The target was a structural protein from Pseudomaricurvus alkylphenolicus.

Target sequence: MAPGNPKGPRGIRNNNWLNIRYNPANNWDGQTGADPDGFAIFSTPEFGIRAAAKLITNYRDFHGIDTIRGIIERWAPDSENNTDAYIQHVSDYLHYDPDLPIDLDVYMSLLLHIMAVHENGRMALPGNTEDVIGPGMELAGYARPSPITYAGIS

Starting minibinder sequence: QETPAELAARLREVRDAAKELYEELKTLSPAERIEKAREFLERFKGLSPRAKFHLNTLLGGIFGALKRGDPNADAIFQKAVDDLDEVIRALE

The predicted pose of the binder on its target:
Amino acid sequence: MAPGNPKGPRGIRNNNWLNIRYNPANNWDGQTGADPDGFAIFSTPEFGIRAAAKLITNYRDFHGIDTIRGIIERWAPDSENNTDAYIQHVSDYLHYDPDLPIDLDVYMSLLLHIMAVHENGRMALPGNTEDVIGPGMELAGYARPSPITYAGIS
Amino acid sequence: QETPAELAARLREVRDAAKELYEELKTLSPAERIEKAREFLERFKGLSPRAKFHLNTLLGGIFGALKRGDPNADAIFQKAVDDLDEVIRALE
């Protein structure tokens, strides 16, 4: 049984902060099973983050999806109001137009962070959320956010 | 990898190109603005991650202000330019 916070939202309990659906055609590193509602379970949250980064990258590489709107529409299809609110939440956090091409090398960490907040609520995430996202992104082949990105040059 | 002097030079290129882009965008439709932005991003696709961060910050601010019709769009853009100039000076 993969340990997540047993009291938290589903994404936290499953070490699957981005709520990736279980798909038997996928064999994600660190995936240990699926929950009763069909969501993947990972052994650590870093592996859940790795899978999310890989999926978003696949949207770009195999489907030509390179905007916040396109990513979120594929991630969370369905209700216009729910999906539009998600797009707005992400776009506002990144200060980036949802219809502009987005550079994943620059934005992946912030994108994963705000999506995790949207999926679980800010209060459910650990205070050191970046200590999970960084290693998870590295597992997916991305560089960790540089100090210059967060602190600026000055 | 990239030296501070090389980064400063690339950031000056980005700044100068962004000033031209901003004036163009003010006269364009929303669809034309997206097309112009793709061209701009393609022009600078070879930037280091440090330089790309500043480019994307500038671009996002420009588009946000213009899209919402902010009466202070010029001042918002000028503030972003001034902030980038401060970064450039710190590298020199």
């Amino acid at each position: 049984m993969a340990p997540g916070n047993p009291k938290g939202p589903r994404g936290i309990r499953n070490n699957n902060w981005l709520n990736i659906r279980y798909n038997p055609a996928n064999n994600w590193d660190g995936q240990t099973g699926a929950d009763p509602d069909g969501f993947a379970i990972f052994s650590t949250p870093e592996f859940g983050i790795r899978a999310a980064a890989k999926l978003i990258t696949n949207y770009r590489d195999f489907h030509g999806i390179d905007t916040i709107r396109g990513i979120i529409e594929r991630w969370a299809p369905d209700s216009e109001n729910n999906t539009d609110a998600y797009i707005q939440h992400v776009s506002d956090y990144l200060h980036y137009d949802p219809d502009l091409p987005i550079d994943l090398d620059v934005y992946m960490s912030l994108l994963l962070h705000i999506m995790a907040v949207h999926e679980n609520g800010r209060m459910a995430l650990p205070g050191n959320t970046e200590d999970v996202i960084g290693p998870g992104m590295e597992l997916a082949g991305y560089a960790r956010p540089s100090p210059i990105t967060y602190a600026g040059i000055s | 990898q990239e030296t501070p002097a090389e980064l400063a030079a690339r950031l000056r290129e980005v700044r100068d190109a962004a000033k031209e882009l901003y004036e163009e965008l003010k006269t364009l439709s929303p669809a034309e603005r997206i097309e112009k932005a793709r061209e701009f991003l393609e022009r600078f696709k070879g930037l280091s991650p440090r330089a790309k961060f500043h480019l994307n910050t500038l671009l996002g601010g420009i588009f946000g202000a213009l899209k919402r019709g902010d009466p202070n769009a010029d001042a918002i853009f000028q503030k972003a330019v001034d902030d980038l100039d401060e970064v450039i000076r710190a590298l020199e």

No binding experiments underlie this account; the structures and outcomes alike were computed predictions.

## Variant 1: L59I

With L59I introduced, the predicted affinity of the binder for the target held about steady. L59, on the binder's third helix, had rested against target L100, whereas isoleucine only grazed it. Branching closer to the backbone apparently loosened this hydrophobic contact at little cost. The starting design remained the parent, the design on which the next edit was made.

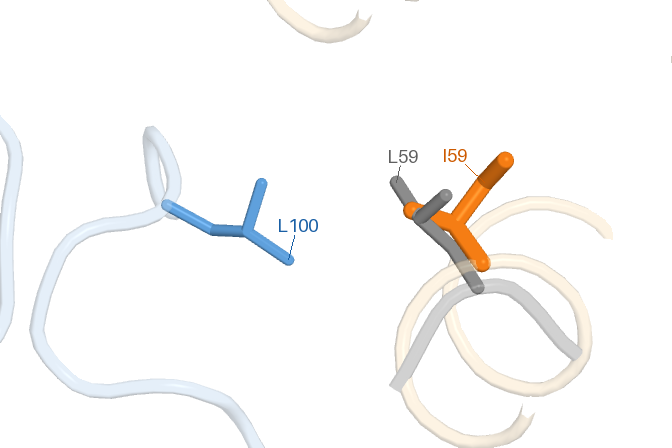
L59I beside target L100, with the old side chain in gray, the new one in orange and the target in blue. Dashes in these pictures mark polar contacts in a single prediction; the discussion ignores those that don't recur across predictions.

## Variant 2: G60N

G60N was predicted to make the binder bind the target better. The glycine, on helix 3, had scarcely reached target H95 and Y96. Asparagine hydrogen-bonded to the backbone of target H95 and D97 and lay against Y96 and L100, while binder I34 shifted from target L100 to P101. Loops often leave backbone groups available, and the short amide probably helped by pairing with them. This variant became the parent.

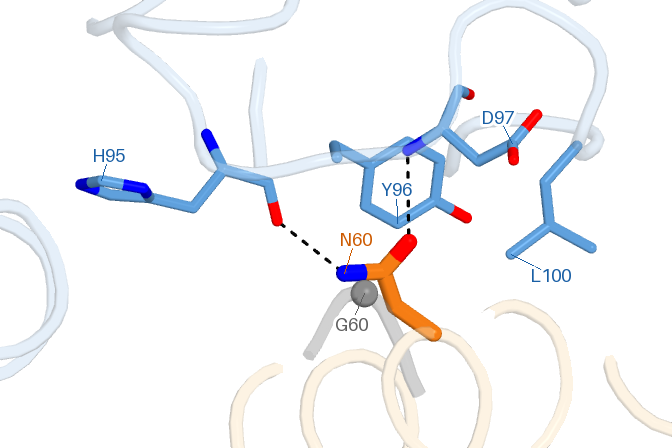
G60N with target H95, Y96, D97 and L100.

## Variant 3: F53H

For the F53H variant, the modelled interface bound about as well as the parent's. On helix 3, phenylalanine had contacted target V106; the smaller, more polar histidine met target G152 instead, and binder R50 gained a contact with target I148. These exchanges may have offset one another. F53 was retained.

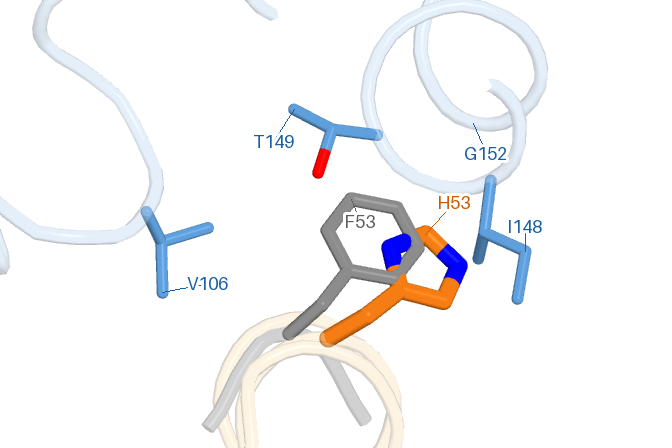
F53H with target V106, I148, T149 and G152.

## Variant 4: K67R

With K67R introduced, predicted affinity fell sharply. K67, on binder helix 3, had lain against target D97 and formed salt bridges with D97 and D99. Arginine kept only the bridge to D97. Since the charge was unchanged, its longer reach and broader tip may have suited this acidic loop less well. The parent kept lysine.

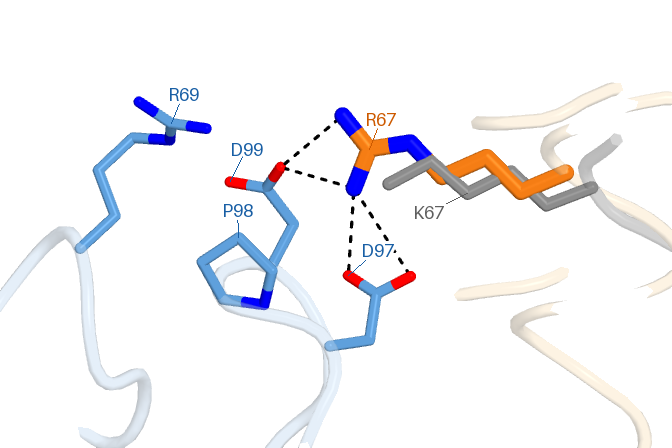
K67R with target R69, D97, P98 and D99.

## Variant 5: R38F

R38F made the binder's predicted binding much worse. R38, on helix 2, had formed a salt bridge with target D66 and leaned on target P101. Phenylalanine could not be placed reliably, so its contacts were uncertain, but an uncharged ring cannot replace an ion pair, and that was a plausible cause. The edit was dropped.

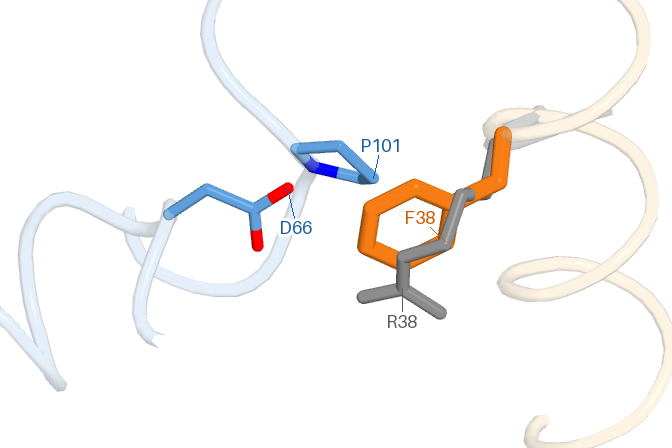
R38F with target D66 and P101.

## Variant 6: R50Y and N60W

For the variant with R50Y and N60W, both on helix 3, computed binding was far weaker. Position 50 made no consistent target contact before or after. W60 lay against target H95, Y96 and D97 but lacked asparagine's backbone hydrogen bonds and its contact with L100.

Elsewhere, binder K52 lost a salt bridge to target D105, binder I34 moved from target P101 to D99, and binder F53 and N56 gained contacts with target Y107 and Y96, respectively. The bulky tryptophan was the likelier cause, although neither edit was tested alone. Neither was kept.

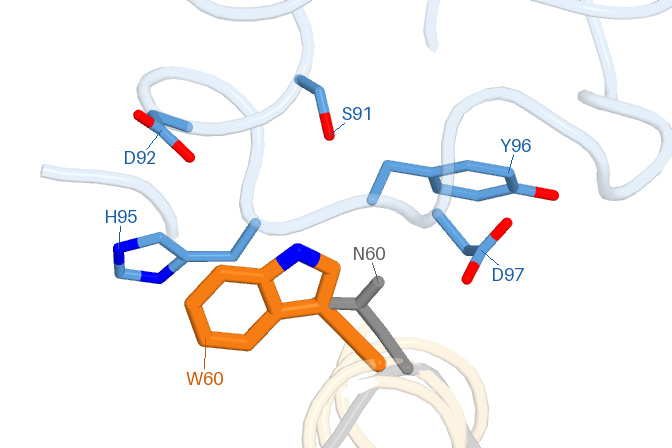
N60W with target S91, D92, H95, Y96 and D97, the old binder superimposed on the new pose.

## Variant 7: A37Y and P49Y

With A37Y and P49Y introduced, predicted affinity fell. Binder A37 on helix 2 and P49 on helix 3 had only brushed target L100 and V106, respectively. Y37 hydrogen-bonded to target Y96 and contacted L100 and P101, while Y49 hydrogen-bonded to target Y150 and contacted D105 and T149.

However, binder L41, N60 and F63 lost their respective contacts with target P101, L100 and D97. The added rings may have displaced more useful packing, though their separate effects were unknown. The parent was unchanged.

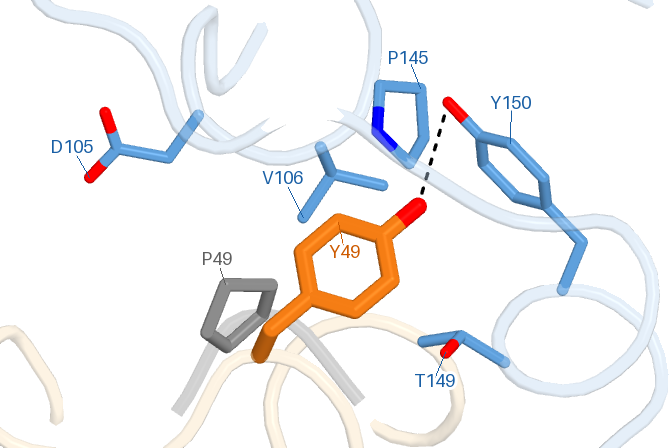
P49Y with target D105, V106, P145, T149 and Y150.

## Variant 8: L41W

L41W was predicted to weaken binding greatly. Leucine, on binder helix 2, had sat against target P101, whereas tryptophan lay against target D103. Trading a compact nonpolar contact for a large ring beside a carboxylate was probably unfavorable. L41 stayed.

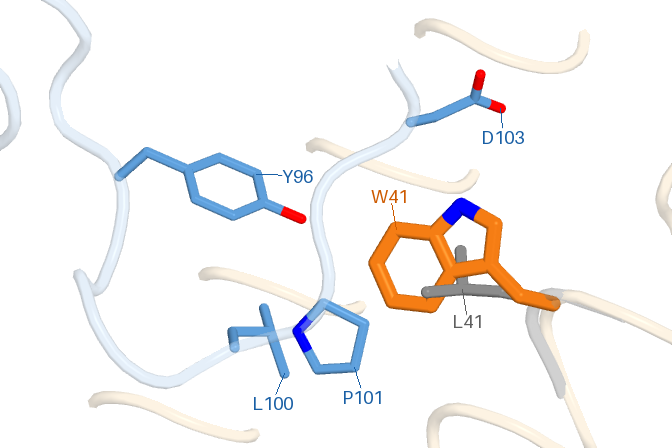
L41W with target Y96, L100, P101 and D103.

## Variant 9: K67I

For the K67I variant, the interface was predicted to bind far worse. The isoleucine's placement was uncertain, but a short hydrocarbon side chain could not have reproduced lysine's salt bridges to target D97 and D99. Their loss likely contributed, and the edit was discarded.

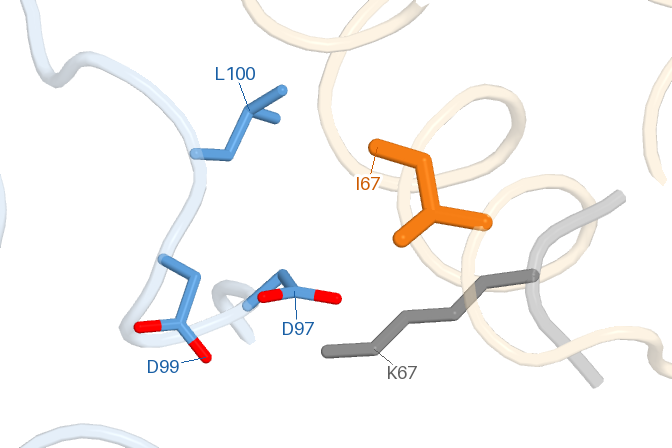
K67I with target D97, D99 and L100.

## Variant 10: P49I

With P49I introduced, predicted affinity rose. Proline had made only glancing contact with target V106; isoleucine skimmed target D105, V106, A143 and T149. Such light contacts did not clearly explain the gain, although replacing proline may also have relaxed the backbone of helix 3. The new parent carried G60N and P49I.

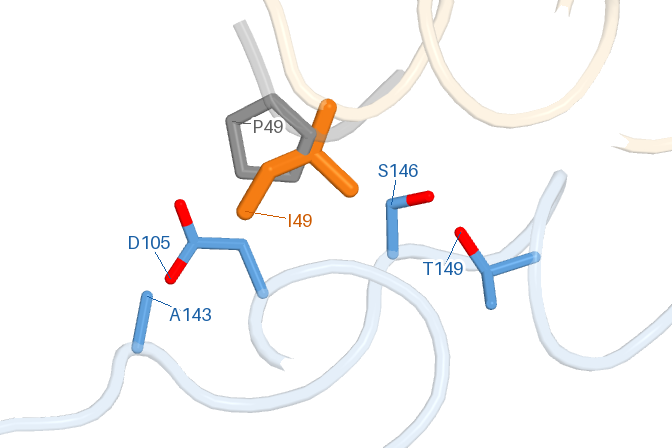
P49I with target D105, A143, S146 and T149.

## Variant 11: K67F

K67F left the binder with much weaker predicted binding. In place of lysine's salt bridges to target D97 and D99, phenylalanine hardly reached D97. Binder F53 also lost contact with target V106 and G152, and binder N56 lost a hydrogen bond to target Y96. As with isoleucine, a nonpolar group seemed ill suited to the acidic loop. The edit was not kept.

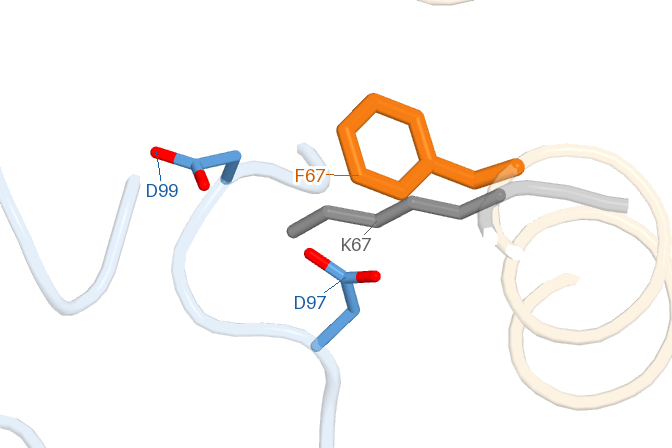
K67F with target D97 and D99.

## Variant 12: R38E

For the R38E variant, modelled binding was far worse. Glutamate preserved the contact with target P101 but put a negative charge near target D66, where arginine had formed a salt bridge. Because the packing survived, the result pointed to the switch from attraction to repulsion. The parent kept R38.

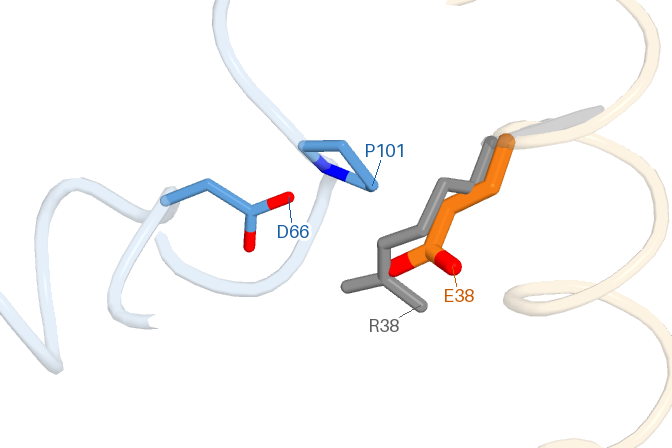
R38E with target D66 and P101.

## Variant 13: R38K and K67R

With R38K and K67R introduced, predicted affinity dropped steeply. Binder K38 still touched target P101 but lacked the salt bridge to D66, perhaps because lysine is shorter than arginine. Binder R67 lay against target D97 and, in this model, maintained the bridges to D97 and D99. This variant alone could not apportion the loss, and both edits were set aside.

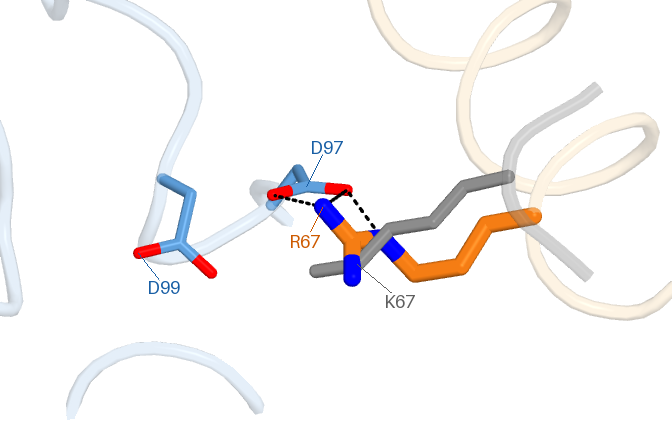
K67R with target D97 and D99.

## Variant 14: K67R

K67R alone, now in the parent containing I49, was predicted to make binding worse. Arginine bridged to target D97 but no longer to D99. Binder N56 lost its hydrogen bond to target Y96, and binder L59 lost contact with target L100. Arginine thus seemed to fit the acidic loop less reliably than lysine, and the larger fall in variant 13 suggested an additional cost from R38K. K67 stayed.

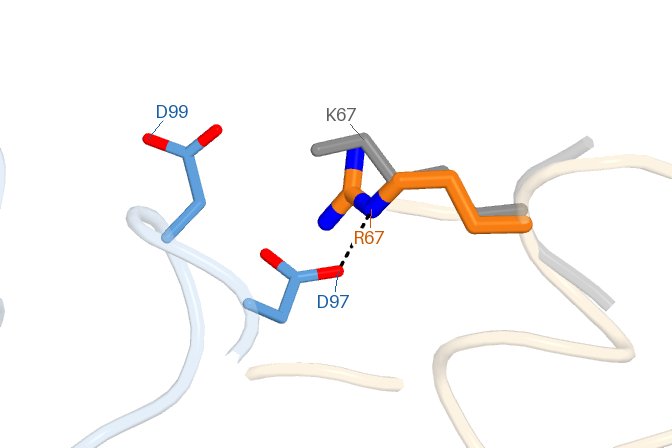
K67R beside target D97 and D99.

## Variant 15: I34K

For the I34K variant, predicted binding was essentially unchanged. Lysine contacted target P101 from helix 2 as isoleucine had, presumably through its hydrocarbon stem. Binder I49 and F63 gained contacts with target D105 and D99, respectively, but binder F53 left target V106, and binder K67 came near the like charge of target R69. These shifts may have balanced out. The parent retained I34.

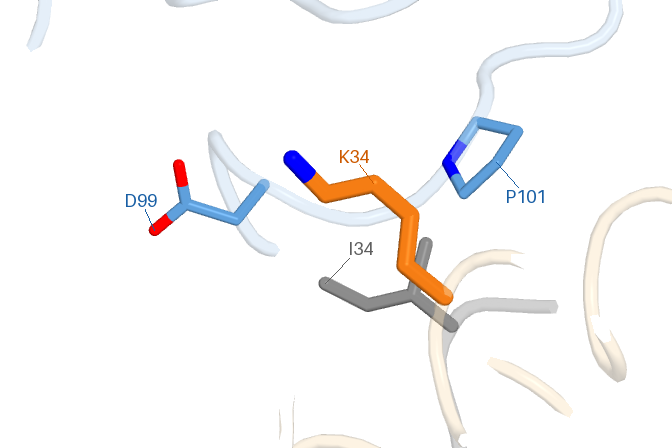
I34K with target D99 and P101.

## Variant 16: K52R and N56S

With K52R and N56S introduced on helix 3, predicted affinity rose. R52 kept lysine's salt bridges to target D103 and D105 and rested against D105 instead of V106. S56 kept the contact with target Y107 but gave up the hydrogen bond to Y96. Binder I49 settled against target V106, while binder F53 lost contact with target G152. A better fit around target D105 and V106 was a possible explanation, but neither edit could be credited separately. Both were carried forward.

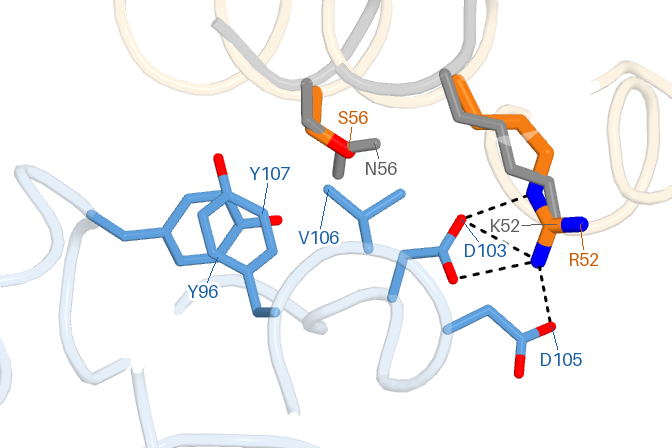
K52R and N56S with target Y96, D103, D105, V106 and Y107.

## The final design

Variant 16, carrying P49I, K52R, N56S and G60N, was the best overall. Its interface was modelled with confidence, and it was predicted to bind far better than the starting design.

Final sequence: QETPAELAARLREVRDAAKELYEELKTLSPAERIEKAREFLERFKGLSIRARFHLSTLLNGIFGALKRGDPNADAIFQKAVDDLDEVIRALE

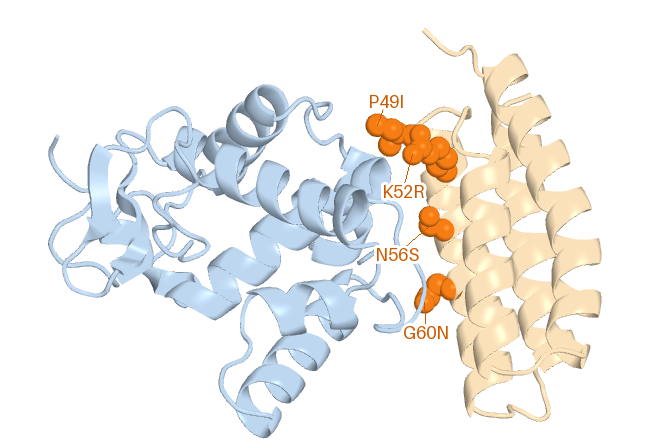
The final complex, with the target in pale blue, the binder in pale orange and the side chains that differ from the start as orange spheres.

## What the target favored

The predictions favored a binder that met the target's acidic residues with particular positive side chains: R38 for target D66, K67 for target D97 and D99, and a basic residue at 52 for target D103 and D105, best as arginine in combination with S56. They also favored a short amide at binder position 60 to hydrogen-bond with the backbone of target H95 and D97.

Nonpolar packing completed the modelled interface, with binder I34 and L41 against target P101, binder L59 and F63 against target L100, and binder I49 and F53 against target V106. Isoleucine was preferred to proline at 49, while positions 34, 53 and 59 each tolerated the one replacement tried.

The predictions disfavored removing the charge at binder position 38 or 67, reversing it at 38, and even exchanging lysine and arginine at these sites. They also disfavored tryptophan at 41 and, less certainly because the edits were paired, large aromatic residues at 37, 49 and 60, where new contacts came with the loss of existing ones.